# Mutating a minibinder against a Streptomyces DNA primase/polymerase domain protein

The target is the DNA primase/polymerase bifunctional N-terminal domain-containing protein from Streptomyces.

Target sequence: MYEKIANPWLPTWIPDAGHALRHAGIHFDAVRMKGAQAERTAAELLLRTHFDAGPIIRELTGERYLYFLLPPQTATAHRWPPGVRTLTRAVGYSAYVGVPALTGVTWPLDWRSVPTEEVPFVEGELLSDVVARCSAGGPRSARPT

Starting minibinder sequence: SKELFERIIKKFEEVAEPVKNYKEPRKVEVNFADFKKIYHFNSREDLKKEIEELKKLLEKVSQ

Folding the sequences together gives this model.
């Protein structure tokens, strides 16, 4: 509504209130994962970025997916382990992702991490590296040295 | 709430039209919390039909 005027940097694809459905592959690509994989990935990504990881949308109900938002048309440049799905624009395929506002009543979605001017998108190579490490399993990742 | 789902479906109508710069979509996926659906269609008319069916379903659930 008026948030874009008060903060001109704020991405236009984030709604002023409530929710919007946004076409993936236009303003962002989304990398979707759930469960322990998603939570471990988000936690590690936040730690590595000093809690400025870029936009991560969280579902508060159902399967409780997390959606890591990357620059548009970039999600397919990376490899993703099982359980991870990319949502982007492709020939014969359109994907729409629910996006909550930054403030107000946004149930059943919210932001696990908000975009900032410094980090407007999740860094794709970093996310790919983190999720690969988090998906390889716990004790097997122990360092030999 | 159900009212939030109704607003999301209305927004789906506004953004479900194919982007003018590429061919009409044949597979459309919607991801919004518990509402996760994949639609297959061959034309914009099929898409309109699916939107209308979704609106009817939402009305029944929302009463």
């Amino acid at each position: 509504m008026y948030e874009k005027i008060a903060n001109p940097w704020l991405p236009t694809w984030i709604p002023d209130a409530g929710h919007a459905l946004r076409h993936a592959g236009i303003h962002f690509d989304a990398v979707r994962m759930k469960g322990a994989q998603a939570e471990r990935t988000a936690a590690e990504l936040l730690l590595r970025t000093h809690f400025d990881a870029g936009p991560i949308i969280r579902e508060l109900t159902g399967e409780r997916y997390l959606y890591f938002l990357l620059p548009p048309q970039t999600a397919t440049a990376h490899r993703w382990p099982p359980g991870v799905r990319t949502l982007t624009r492709a020939v014969g395929y359109s994907a729409y992702v629910g996006v909550p506002a930054l403030t107000g009543v946004t149930w059943p979605l919210d932001w696990r991490s908000v975009p900032t001017e410094e980090v407007p998108f999740v860094e794709g190579e970093l996310l790919s590296d983190v999720v690969a490490r988090c998906s390889a399993g716990g004790p097997r990742s122990a360092r030999p040295t | 709430s159900k009212e939030l789902f109704e607003r999301i479906i209305k927004k789906f109508e506004e953004v479900a039209e194919p982007v003018k710069n590429y061919k009409e979509p044949r597979k459309v996926e919607v991801n919004f919390a518990d509402f996760k659906k994949i639609y297959h269609f061959n034309s914009r008319e099929d898409l309109k039909k699916e939107i209308e069916e979704l609106k009817k379903l939402l009305e029944k659930v929302s009463q």

All structures and mutational effects described here come from computation, and none has been measured experimentally.

## R7L

The mutation R7L, in the binder's first helix, gives a variant that scores far above the starting design. R7 has no stable contact with the target, whereas L7 lies against target strand residues H19, A20 and L21. Nearby, binder K11 gains a hydrogen bond to the backbone of target L21, although it also approaches the like charge of target R22. The improvement probably arises because leucine can cover this largely nonpolar patch without burying a charge. The variant becomes the parent, on which further mutations are made.

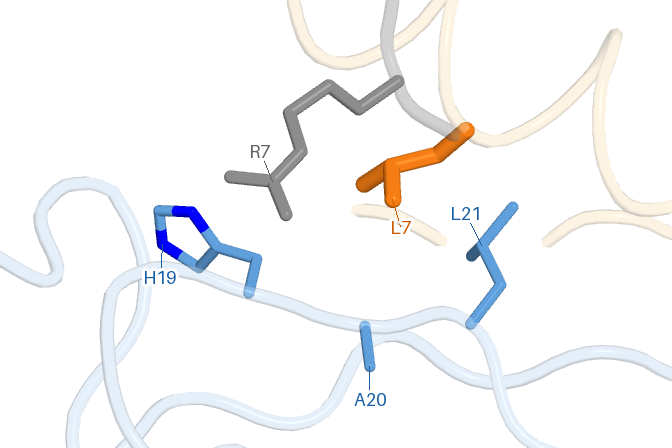
R7L, with the old binder laid onto the new pose, the old side chain in gray, the new one in orange, and target H19, A20 and L21 in blue. Each close-up shows one of several predicted models, with close polar atoms joined by dashes; the description keeps to bonds found in a majority of the models.

## A33G

The binder loop mutation A33G is predicted to be neutral. A33 rests on target P108 and forms a hydrogen bond through its backbone with target E59, while G33 only grazes target E59 and L109. The alanine's contacts therefore appear to contribute little. The parent keeps A33.

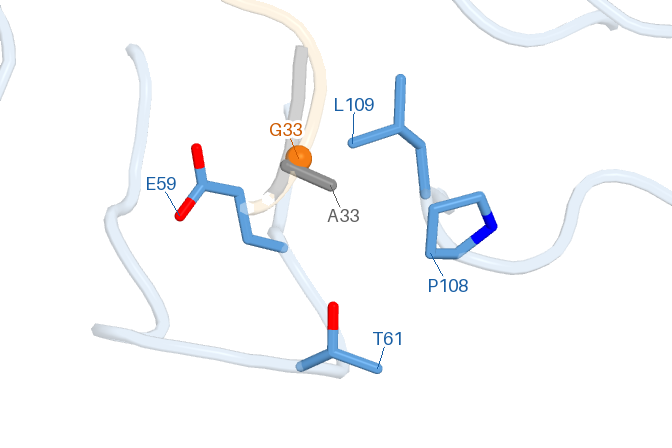
A33G beside target E59, T61, P108 and L109.

## I8V

With I8V in the first helix, the variant scores about level with the parent. Binder I8 makes only marginal contact with target L21 in this parent, and valine, one carbon smaller, does the same. A side chain so lightly engaged presumably has little to lose from trimming. I8 is retained.

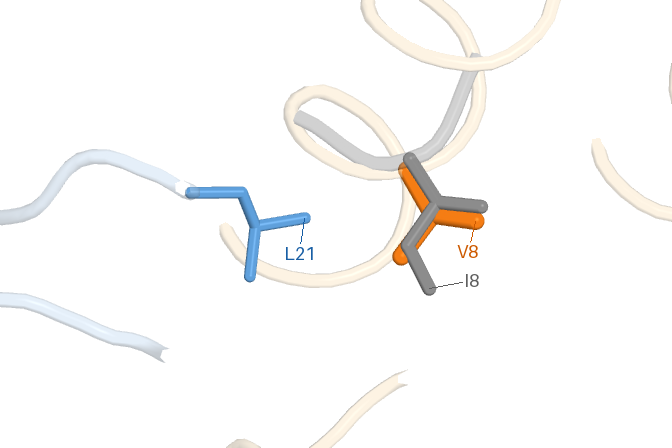
I8V near target L21.

## K11A

K11A, also in the first helix, is computed to be favorable. Binder K11 contacts target L21 and Y96 and donates a hydrogen bond to the L21 backbone, but its positive charge sits close to target R22. Alanine gives up that bond, still touches L21 and Y96, and forms a hydrogen bond to Y96 through its own backbone. Elsewhere, binder E14 gains a hydrogen bond to target Y96, while binder N31 gains one to the Y96 backbone and loses contact with target Y67.

Relief of charge repulsion and a closer fit of the helix around Y96 are both plausible causes, and this variant cannot separate them. K11A is carried forward.

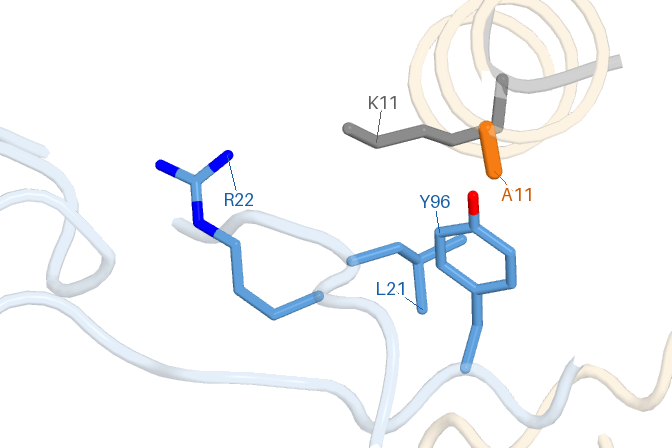
K11A with target L21, R22 and Y96.

## R26F

Introducing R26F into the binder's first strand produces a better predicted binder. The arginine scarcely reaches target G92, whereas the phenylalanine settles against this loop residue. Glycine has no side chain and leaves its backbone accessible to a flat ring, which may explain the gain. Binder K27 loses its contact with target Y93, apparently at an acceptable cost. The parent now carries R7L, K11A and R26F.

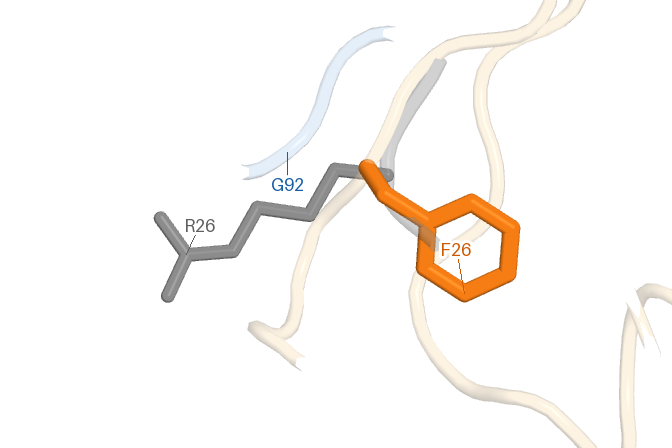
R26F next to target G92.

## A33G with K11A and R26F present

Made in the updated parent, A33G again leaves the prediction essentially unchanged. Binder A33 lies against target P108, and glycine keeps only glancing contacts with target E59, P108 and L109. Agreement between two backgrounds strengthens the inference that the methyl group is dispensable. The mutation is not adopted.

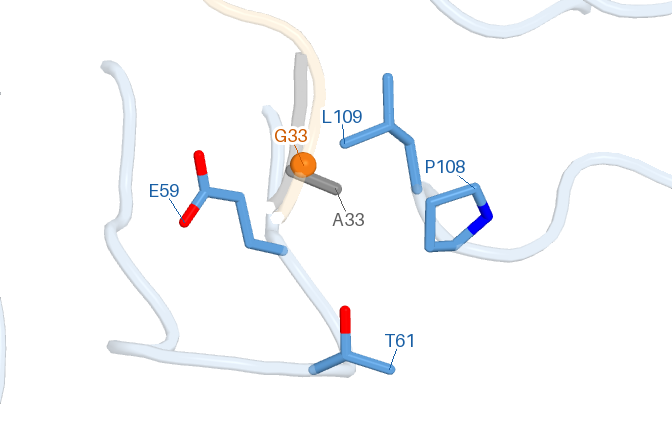
A33G in the updated parent, with target E59, T61, P108 and L109.

## E29W

The first-strand variant E29W scores neither clearly above nor clearly below the parent. Binder E29 forms a salt bridge with target R85 and a hydrogen bond with target Y93. Tryptophan loses these but spreads across target R32, R85, L87, Y93 and A95, and binder N31 loses its hydrogen bond to R32. The backbone hydrogen bonds that pair position 29 with target S94 and Y96 persist. Broader packing may offset the lost polar interactions, or the side chain may simply matter little. E29 stays.

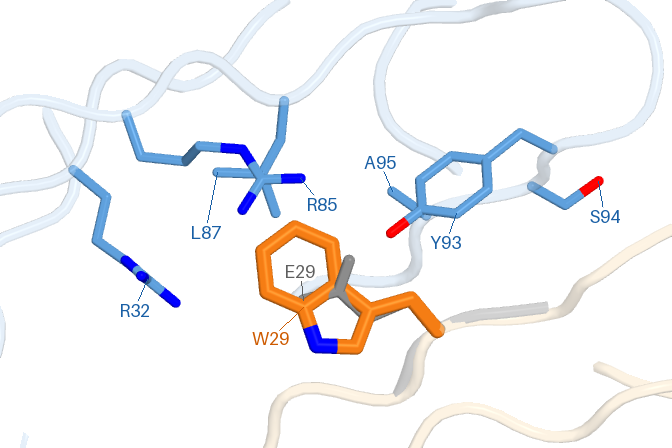
E29W among target R32, R85, L87, Y93, S94 and A95.

## N31D

Farther along the same strand, N31D is computed to have no appreciable effect. The hydrogen bond from binder N31 to target R32 becomes a salt bridge, and the aspartate also forms a hydrogen bond with target Y67. Its negative charge, however, lies near target E59, so attraction and repulsion may roughly cancel. Backbone pairing with target Y96 and G98 is preserved, and the parent keeps N31.

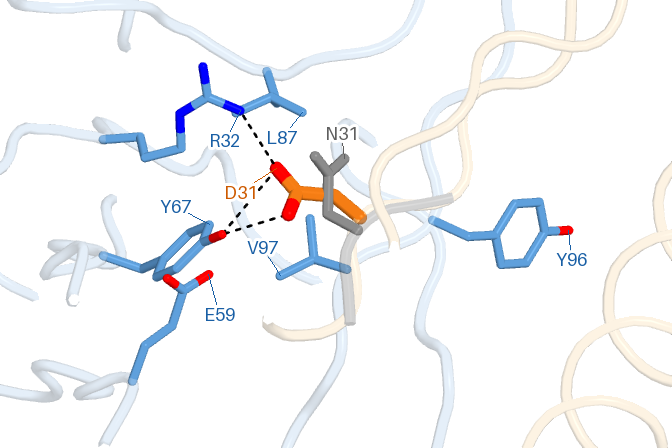
N31D with target R32, E59, Y67, L87, Y96 and V97.

## E3G

E3G, near the start of the first helix, is predicted to be neutral. Binder E3 forms a hydrogen bond with target H19, and glycine has no lasting contact to replace it. Polar groups at a protein surface can often bond to water instead, which could explain why the loss is tolerated. The parent is unchanged.

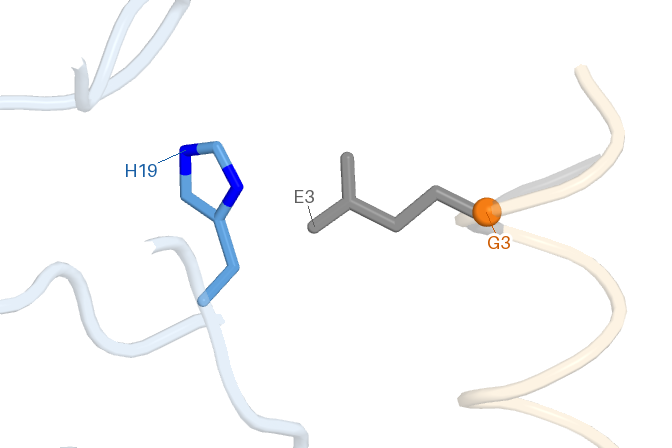
E3G beside target H19.

## A33H

Enlarging the binder's loop residue through A33H yields a predicted binder comparable to the parent. Histidine keeps the contact with target P108 and adds one with target E59, but neighboring binder F32 loses its own contact with P108. Since glycine, alanine and histidine all fare alike, side-chain size seems unimportant here over this range. A33 remains in place.

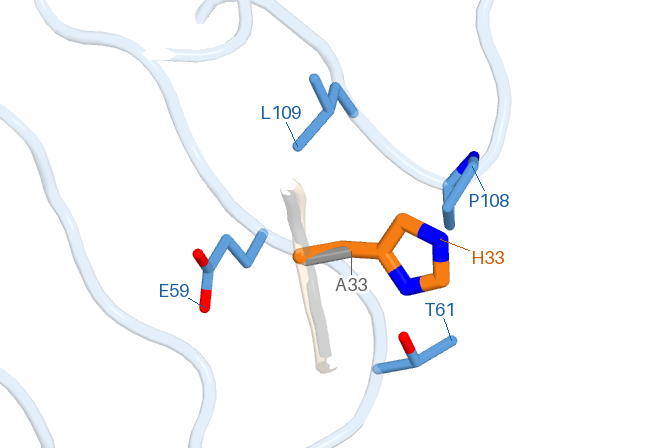
A33H near target E59, T61, P108 and L109.

## F32M

The variant carrying F32M, at the end of the first strand, scores about the same as the parent. Binder F32 touches target H19, L21, G98, P108 and L109, of which methionine retains H19, L21 and L109. A flexible hydrophobic side chain thus appears able to stand in for the ring, although this says nothing about small or polar replacements. F32 is kept.

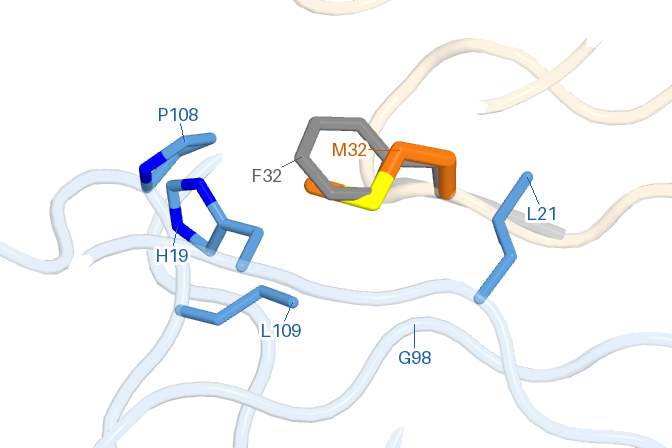
F32M among target H19, L21, G98, P108 and L109.

## D34G

In the adjoining loop, D34G is computed to be neither favorable nor unfavorable. Binder D34 only brushes target T61 and G62 in this parent, as does glycine. The aspartate's contacts with that target loop come and go among the preceding variants, which suggests a loose, peripheral interaction. The mutation is not carried forward.

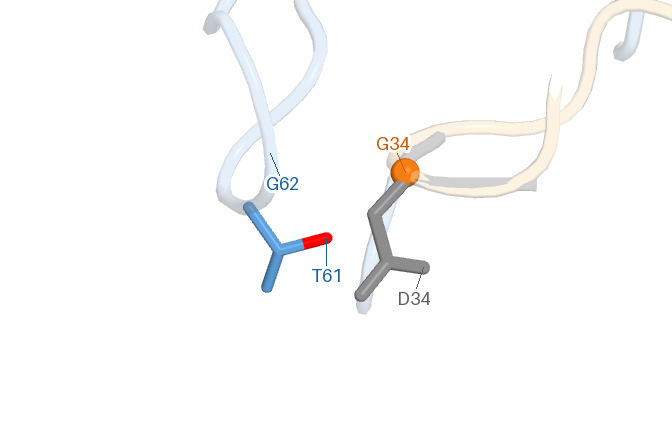
D34G opposite target T61 and G62.

## E29D

Shortening the binder's acidic side chain with E29D makes no clear difference to the prediction. Aspartate loses the salt bridge to target R85 but keeps the hydrogen bond to target Y93, the packing against Y93 and A95, and the backbone pairing with S94 and Y96. As with tryptophan, the salt bridge appears expendable, and here no added bulk compensates for it. The parent retains E29.

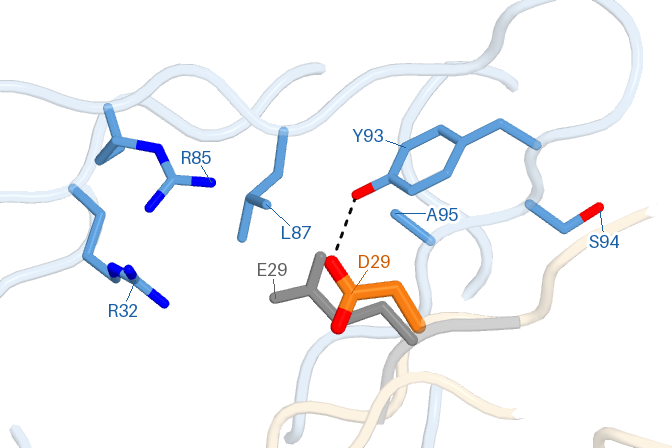
E29D with target R32, R85, L87, Y93, S94 and A95.

## K27M

The first-strand mutation K27M is predicted to be neutral. Binder K27 pairs through its backbone with target G92 and S94. Methionine preserves this pairing and adds contact with target Y93, without evident benefit. The position probably contributes mainly through its main chain, and K27 is left as it is.

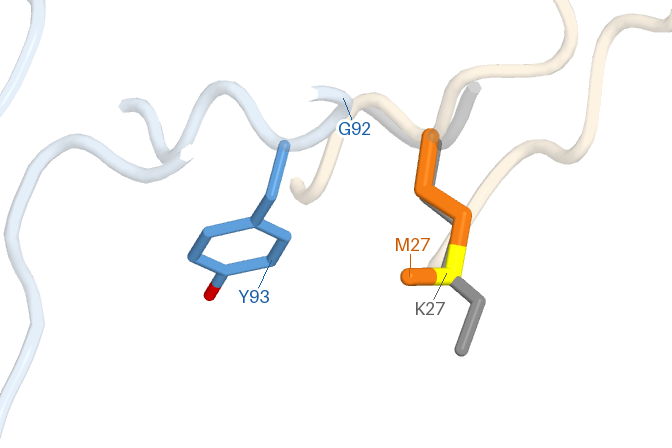
K27M beside target G92 and Y93.

## P18L

With P18L, late in the first helix, the variant scores above the parent. Binder P18 has no persistent target contact, and leucine only skims target H23, I26 and R89, so the direct contacts hardly explain the result. Other binder residues change their contacts, however: Y22 now lies against target V91 and G92, K23 leaves V91, and A11 regains contact with target L21.

Proline restricts the backbone and lacks the amide hydrogen used in helical hydrogen bonds. Replacing it may let the helix and the following loop sit better against the target. This variant becomes the parent.

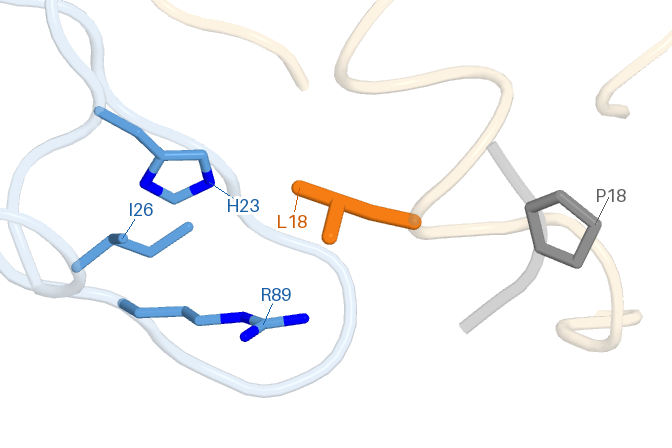
P18L, with the old binder laid onto the new pose, near target H23, I26 and R89.

## L7M

L7M gives a variant that scores on a par with the new parent. Methionine at binder position 7 covers target H19, A20 and L21, just as leucine does. Together with R7L, this suggests that the patch favors a hydrophobic side chain of about this size without requiring a particular shape. L7 is retained.

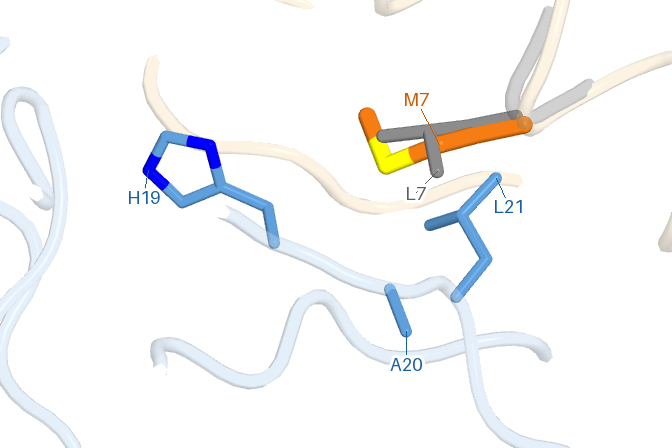
L7M with target H19, A20 and L21.

## E29Q

Removing a binder charge with E29Q is computed to be neutral. Glutamine cannot form the salt bridge with target R85, but it maintains the hydrogen bond to target Y93, the contacts with Y93 and A95, and the backbone pairing with S94 and Y96. Glutamate, tryptophan, aspartate and glutamine all share that packing and pairing, which probably matter more than charge at this position. The parent keeps E29.

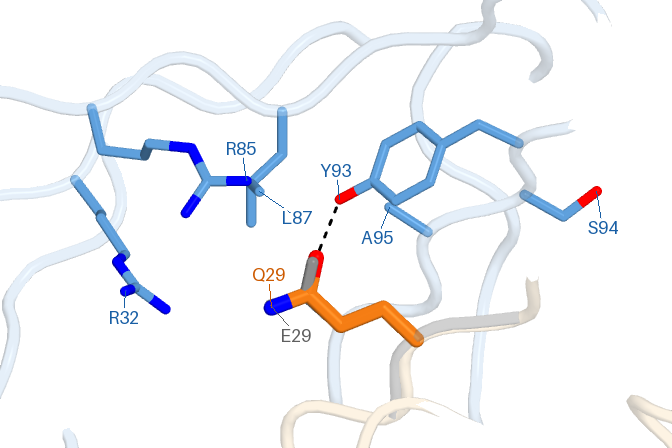
E29Q among target R32, R85, L87, Y93, S94 and A95.

## R7L, K11A, P18L and R26F together

The best design in the series carries these four mutations. It scores far above the starting design, and its interface is predicted with confidence.

Final sequence: SKELFELIIKAFEEVAELVKNYKEPFKVEVNFADFKKIYHFNSREDLKKEIEELKKLLEKVSQ

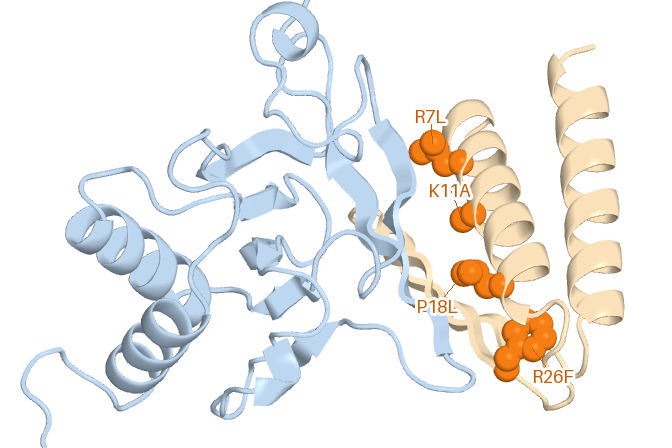
The whole final complex, with the target in pale blue, the binder in pale orange, and the side chains that differ from the start as orange spheres.

## What the target wants from a binder

The predictions favor a binder that pairs a strand with the target and covers the adjacent surface with a helix. Binder positions 27, 29 and 31 form backbone hydrogen bonds with target G92, S94, Y96 and G98, and they tolerate every side chain tried. The alternating positions supply hydrophobic packing: binder F26 on target G92, V28 on Y96, V30 on L21, and F32 on the patch around H19, L21 and L109. Phenylalanine is preferred to arginine at position 26, and methionine serves about as well as phenylalanine at 32. The roles of the valines rest on modelled contacts alone.

On the helix, the largest predicted gain comes from a hydrophobic residue at binder position 7, where leucine or methionine covers target H19, A20 and L21. Alanine is favored over lysine at position 11, facing target L21 and Y96, with binder E14 and V15 also engaging Y96. Leucine is favored over proline at 18, perhaps through its effect on the neighboring loop.

The predictions accordingly argue against long, positively charged side chains at binder positions 7, 11 and 26, and against proline at 18. They show little return from salt bridges at 29 and 31 or from the changes tried at 3, 8, 33 and 34. The preferred design keeps its strand pairing and places nonpolar side chains of suitable size around target L21, G92 and Y96.